Client: A lone tryptophan sits among the arginines and histidines of this site. Which protein does it belong to?

Consultant: An integrase from Streptomyces, possibly just one domain of it.

Client: Then here is the target: MRFHPFPDDLVTAQRSWTATYEELAHPHATSTTLLRRRLLRLSVQLHFHPYWAHPRPAAGRAELRQLVREQRASRGRTA

And the starting nanobody, numbered sequentially along its chain rather than by an antibody scheme: QVQLQESGGGLVQAGGSLRLSCAASGRTFSTLDIGWFRQAPGKEREFVAAVLRDLNGKYNADSVKGRFTISRDNAKNTVSLQMNSLKPEDTAVYYCAAVDDDEGSGFSYLYWGQGTQVTVSS

Backbone model:
């Protein structure tokens, strides 16, 4: 298991954001108003999370997105 | 580095209005996501409203929907929170927050202002 410095709630929020973004991108997406509202709420949670207030965070937003992307790809291969 | 200064707090009667302002300096204002949070005594800091870089990104907490309006003025480098129909439960210290997404470093940095007290009397 790869170590990361991110709090669990931040990883969960990023995972949910990514899943919501992908659902909205599907050609026949339904409930797009609800998905856009959810995406905005998750964006606020991600952007204003207390983790980013640290003077020298161990990892940045790009690393968080990459971590979640890797987790989704691994889960998809085994599911 | 980003510096934030809130203003416009004070004492107001229930049903009244106040307009808070958040002035930002240190970075190009248009690249910031800016939001308002509040903290009442004995409670956790809670989200109130935010305006993201993209105008499509305005979002209000359910508790203030329809009463508070966030707006951005890029010419003045300020974000304002218009608070109407104020209730005693809106009493709190209101904080401005900014997220600076530094593309060069790959980090997003979160900055807070010092806070401004809003007190709503019945």
């Amino acid at each position: 298991m790869r170590f990361h410095p991110f709090p669990d709630d931040l990883v969960t929020a990023q995972r949910s954001w990514t899943a919501t973004y992908e659902e909205l991108a599907h050609p026949h997406a339904t409930s797009t108003t609800l998905l856009r509202r959810r995406l905005l709420r998750l964006s606020v949670q991600l952007h204003f999370h207390p983790y980013w207030a640290h003077p020298r965070p161990a990892a940045g937003r790009a690393e968080l997105r990459q971590l979640v992307r890797e987790q989704r790809a691994s889960r998809g291969r085994t599911a | 580095q980003v510096q934030l200064q809130e203003s416009g707090g004070g004492l107001v009667q229930a049903g009244g209005s106040l307009r808070l302002s958040c002035a930002a300096s240190g970075r190009t204002f248009s690249t910031l996501d800016i939001g308002w949070f509040r903290q009442a005594p004995g409670k956790e800091r809670e989200f109130v409203a935010a305006v993201l870089r993209d105008l499509n990104g305005k979002y209000n907490a359910d508790s203030v929907k329809g009463r508070f309006t966030i707006s951005r003025d890029n010419a003045k480098n300020t974000v304002s929170l218009q608070m109407n129909s104020l209730k005693p439960e809106d009493t709190a210290v209101y904080y401005c927050a900014a997220v600076d997404d530094d593309e060069g470093s790959g980090f997003s940095y979160l900055y807070w202002g010092q806070g401004t007290q809003v007190t709503v009397s019945s």

Consultant: Every structure and binding effect here, however believable, is computed rather than measured. Each design is compared with the best so far, the incumbent.

Client: The starting nanobody has no reliable pose, so its contacts are unknown. Is G35I, in CDR1, going to bind the target worse?

Consultant: Yes, worse, by prediction. The pose remains uncertain, so contacts cannot explain why.

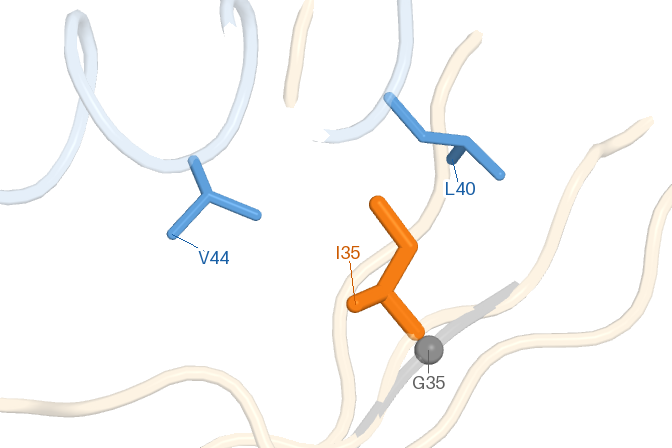
G35I near target Leu40 and Val44, with the old binder overlaid on the new pose, the old side chain gray, the new orange and target residues blue. These views use one predicted model apiece and draw its polar contacts as dashes; the text counts only contacts that most of the models share.

Client: Evaluate G35A, A50R and V99S, one in each CDR: better binder, worse or equivalent?

Consultant: A worse binder, as modelled. No dependable pose emerges, and no single substitution can be blamed.

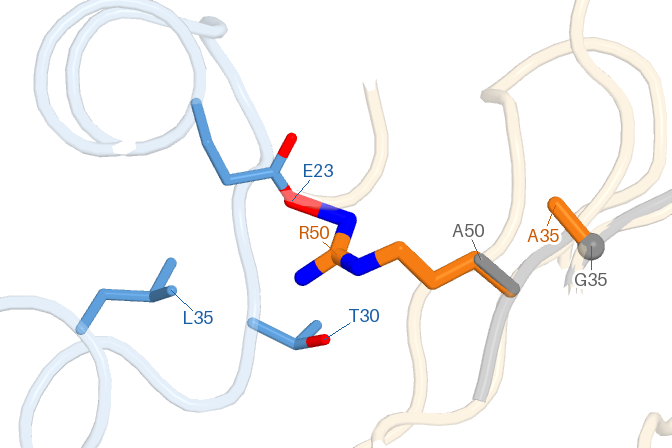
A50R and G35A with target Glu23, Thr30 and Leu35, the old binder overlaid on the new pose.

Client: Rate G57R in CDR2 with F107L in CDR3.

Consultant: Harmful to predicted binding, most likely. Placement is still unresolved, leaving the cause open.

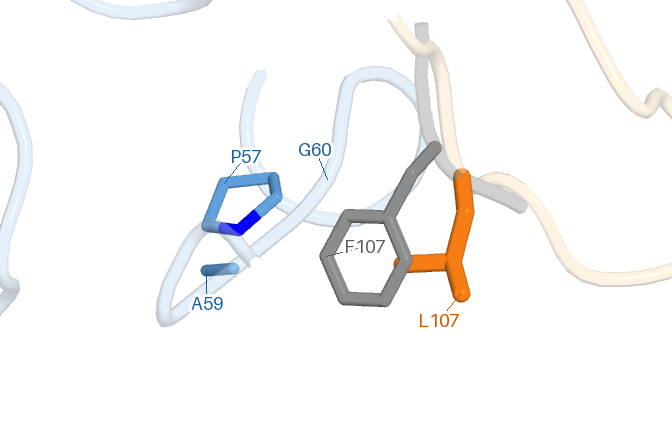
F107L with target Pro57, Ala59 and Gly60.

Client: Do G57N and Y59E, both in CDR2, help or hurt?

Consultant: Neither, in the predictions. There are still no trustworthy contacts, and the starting design stays.

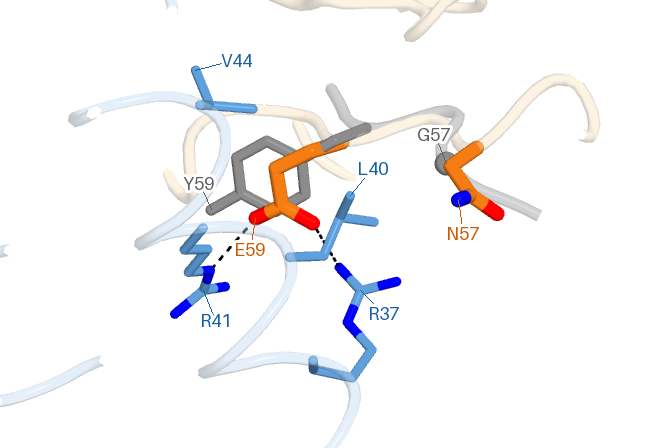
Y59E and G57N with target Arg37, Leu40, Arg41 and Val44.

Client: Is L110W, in CDR3, going to bind worse?

Consultant: Yes, it is expected to. Without a settled pose, I cannot say whether the extra bulk is responsible.

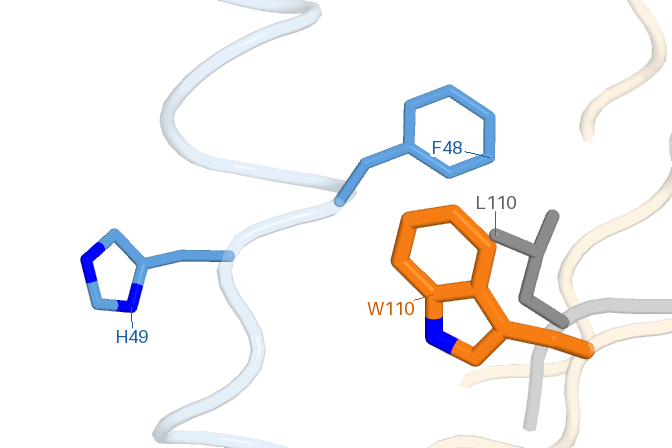
L110W with target Phe48 and His49, the old binder overlaid on the new pose.

Client: Evaluate V99Y, at another CDR3 position with no known contacts.

Consultant: A far better predicted binder, and the new incumbent. A credible pose appears, with Tyr99 resting against target His47 and Trp52 and hydrogen-bonding to Arg61. Tyrosine probably suits this spot because its ring meets other rings while its hydroxyl can reach a polar partner.

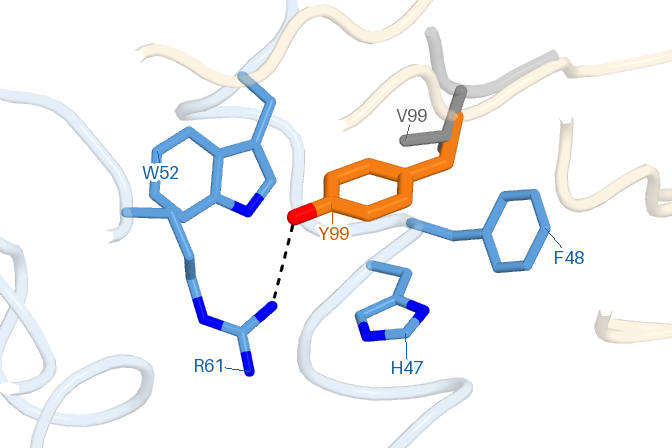
V99Y with target His47, Phe48, Trp52 and Arg61.

Client: In CDR3, Asp101 forms a salt bridge with target Arg65, Phe107 lies against target Pro57, Ala59 and Gly60, and Ser108 meets target Trp52. Rate D101Q, F107E and S108I together.

Consultant: Harmful, the models suggest. Ile108 contacts target Trp52 and Arg61, and Tyr99 gains target Phe48. But Gln101 only grazes Arg61, Glu107 finds no lasting partner, and binder Leu110 loses its backbone hydrogen bond to Trp52. The losses presumably outweigh the gains.

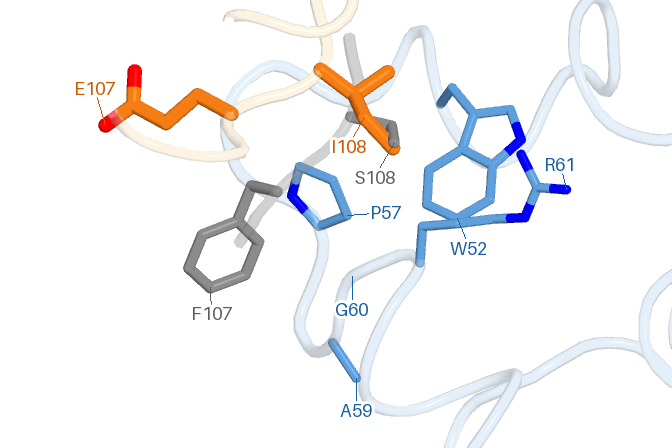
S108I and F107E with target Trp52, Pro57, Ala59, Gly60 and Arg61.

Client: Leu52 in CDR2 only brushes target Leu40, Ser43, Val44 and Phe48, while Tyr109 in CDR3 skims target Trp52. Do L52I and Y109K help or hurt?

Consultant: They help predicted binding, and both carry forward. Ile52 settles against target Leu40 and Ser43, and Lys109 hydrogen-bonds to the backbone of target Ala53 and His54, though Phe107 loses target Ala59. Isoleucine may fit the helix more snugly, and lysine suits exposed carbonyls. Either could be responsible.

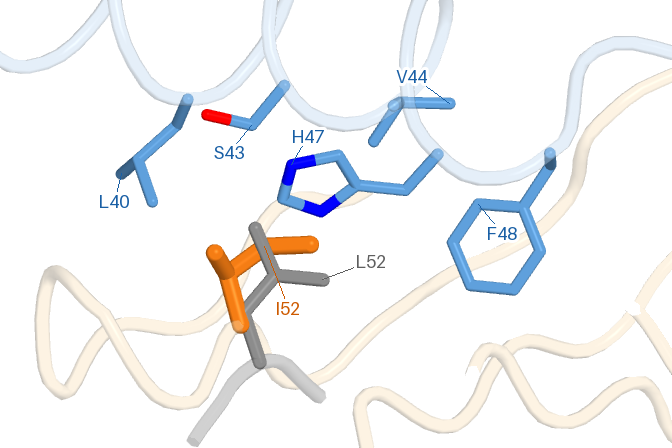
L52I with target Leu40, Ser43, Val44, His47 and Phe48.

Client: Tyr99 engages target His47, Trp52 and Arg61, and Phe107 touches target Pro57. Is Y99V with F107L going to bind worse?

Consultant: Yes, far worse in the models. Leu107 keeps target Pro57, and Ser108 picks up target Arg61. Val99 touches target His47 and Phe48 but misses Trp52 and Arg61. Ile52 also loses target Leu40, and Lys109 its backbone partners. Given the earlier V99Y result, I suspect mainly the missing tyrosine.

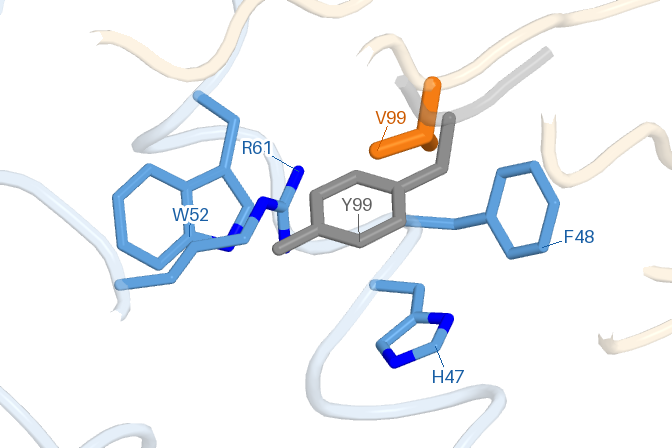
Y99V with target His47, Phe48, Trp52 and Arg61.

Client: Asp33 in CDR1 hydrogen-bonds to target His47. Evaluate D33S.

Consultant: Equivalent, as computed, so the incumbent stands. Serine keeps the bond and nestles against the histidine, while Ile52 gains target Val44. A small polar group seems sufficient, with no need for charge.

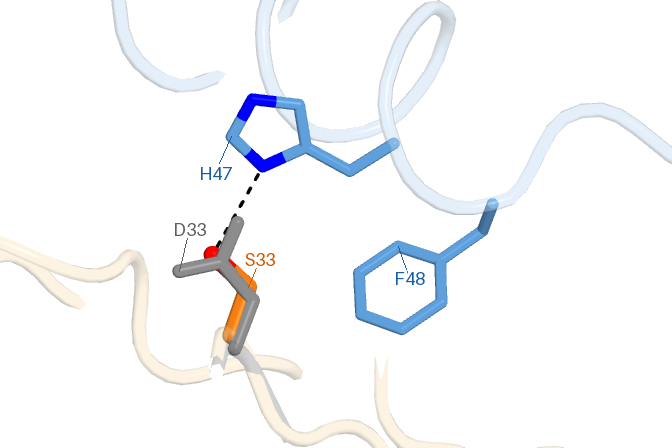
D33S with target His47 and Phe48.

Client: Ile52 rests on target Leu40 and Ser43. Rate I52T.

Consultant: Most likely harmful to modelled binding. Threonine retains Leu40 but loses Ser43. It is branched like isoleucine but shorter and more polar, probably a poorer match for this largely nonpolar patch.

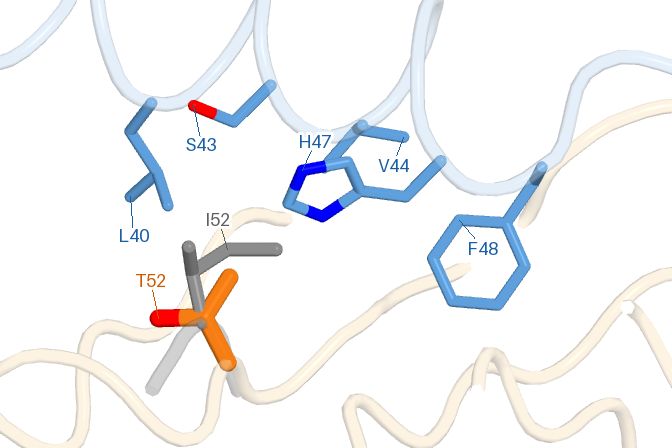
I52T with target Leu40, Ser43, Val44, His47 and Phe48.

Client: Leu110 contacts target Phe48, Trp52 and Ala53, and its backbone hydrogen-bonds to that of Trp52. Does L110E help or hurt?

Consultant: It hurts predicted binding badly, and the pose becomes unreliable. Burying a carboxylate among hydrophobic side chains is costly, which may dislodge the backbone pairing too.

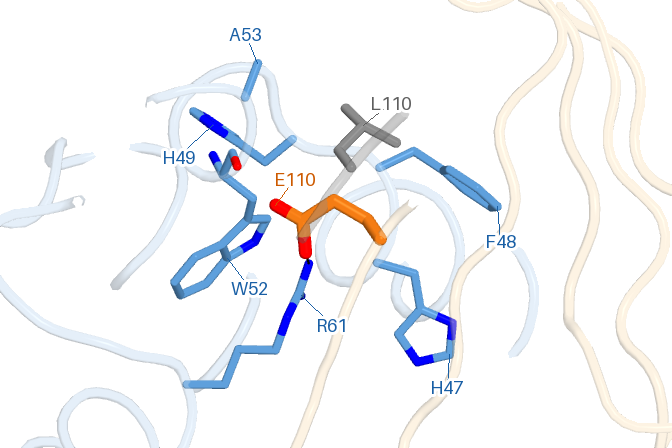
L110E with target His47, Phe48, His49, Trp52, Ala53 and Arg61.

Client: Gly57 in CDR2 has only glancing contact with target Leu40. Is G57L going to bind worse?

Consultant: Yes, worse by prediction. The new leucine does lie against target Leu40, so contacts don't explain the result. Perhaps the loop benefits from glycine's backbone freedom.

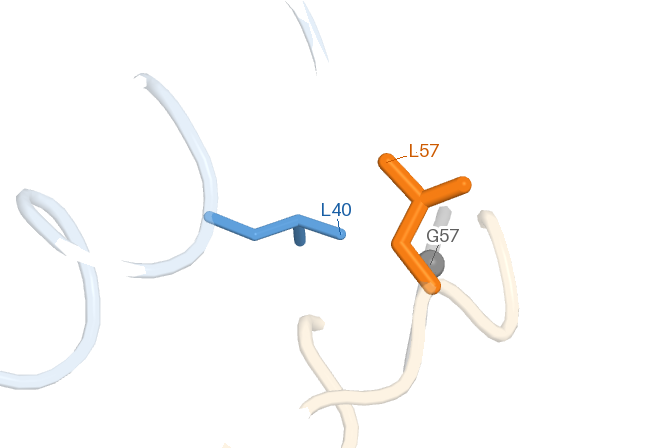
G57L with target Leu40.

Client: Ile52 meets target Leu40 and Ser43, Asp54 in CDR2 grazes target His47, and Ala98 in CDR3 brushes target Phe48. Evaluate I52V, D54N and A98Y together.

Consultant: A worse predicted binder. Val52 keeps both partners, Asn54 has no stable contact, and Tyr98 still only brushes Phe48. Binder Ser108 trades target Trp52 for Ala53 and His54, binder Ala50 loses target Phe48, and Lys109 loses target Ala53. Looser packing around the aromatics may be the cost, but no substitution is isolated.

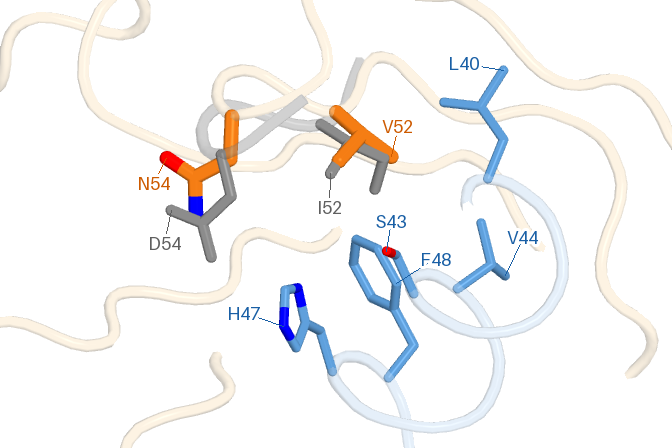
I52V and D54N with target Leu40, Ser43, Val44, His47 and Phe48.

Client: Asp33 bonds to target His47, Asp101 pairs with target Arg65, and Phe107 touches target Pro57. Rate D33S, D101Y and F107R together.

Consultant: Beneficial, the predictions say, and all three join the incumbent. Ser33 bonds to and rests on His47. Tyr101 gives up the salt bridge to lie against target Arg61, Arg107 hydrogen-bonds to the backbone of Pro57, and binder Gly106 gains a backbone bond with target Ala62. Aromatic rings pack well against arginine, and arginine readily donates to carbonyls. Since D33S alone is neutral, the CDR3 pair probably supplies the gain.

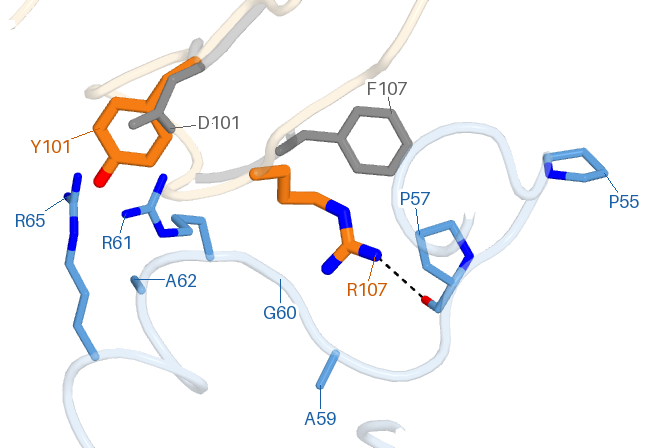
D101Y and F107R with target Pro57, Arg61, Ala62 and Arg65.

Client: Ser33 holds target His47, Ala50 in CDR2 touches target Phe48, and Tyr99 spans target His47, Trp52 and Arg61. Do S33P, A50G and Y99A help or hurt?

Consultant: They hurt modelled binding severely, leaving no believable pose. A hydroxyl, a methyl and the tyrosine ring vanish together, probably stripping support from the site's aromatic center.

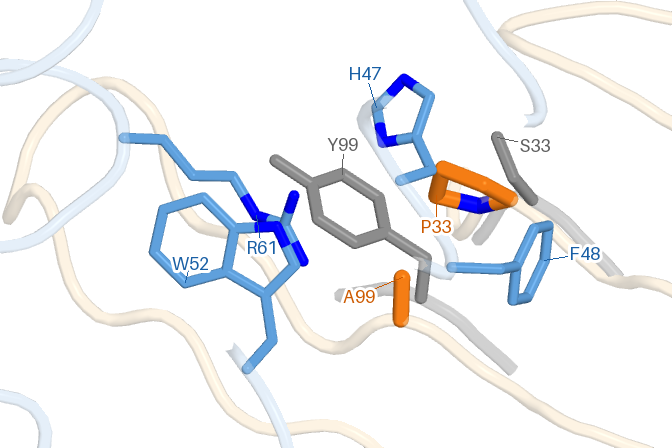
Y99A and S33P with target His47, Phe48, Trp52 and Arg61.

Client: Which design comes out best overall?

Consultant: The one carrying D33S, L52I, V99Y, D101Y, F107R and Y109K. It is predicted to bind far better than the start, with moderate confidence in its interface.

Its sequence is: QVQLQESGGGLVQAGGSLRLSCAASGRTFSTLSIGWFRQAPGKEREFVAAVIRDLNGKYNADSVKGRFTISRDNAKNTVSLQMNSLKPEDTAVYYCAAYDYDEGSGRSKLYWGQGTQVTVSS

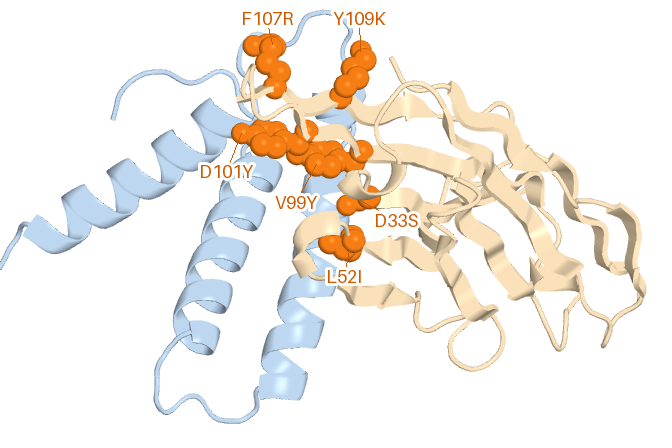
The final complex, with the target pale blue, the binder pale orange and side chains that differ from the start as orange spheres.

Client: What does this target want from a binder?

Consultant: The predictions chiefly favor covering its aromatic cluster of His47, Phe48 and Trp52. On the binder, that means tyrosine at 99, also reaching target Arg61, hydrophobic leucine at 110, and a small hydrogen-bonding residue at 33. Binder Phe37, Ala50 and Ala97 surround target Phe48.

Along the target helix bearing Leu40 and Val44, they favor isoleucine at binder position 52, supported by the binder's Phe47, Leu55 and Tyr59. Binder Asp62 pairs with target Arg37, though binder Lys65 puts a like charge nearby.

Around the target's loop, they favor long donors, Arg107 and Lys109, reaching backbone carbonyls, with Tyr101 against target Arg61, although these appear only in combined substitutions.

They disfavor shrinking binder position 99, glutamate at 110, threonine at 52 and leucine at 57. Despite the target's many arginines, fitted packing and backbone hydrogen bonds look more useful than added negative charge.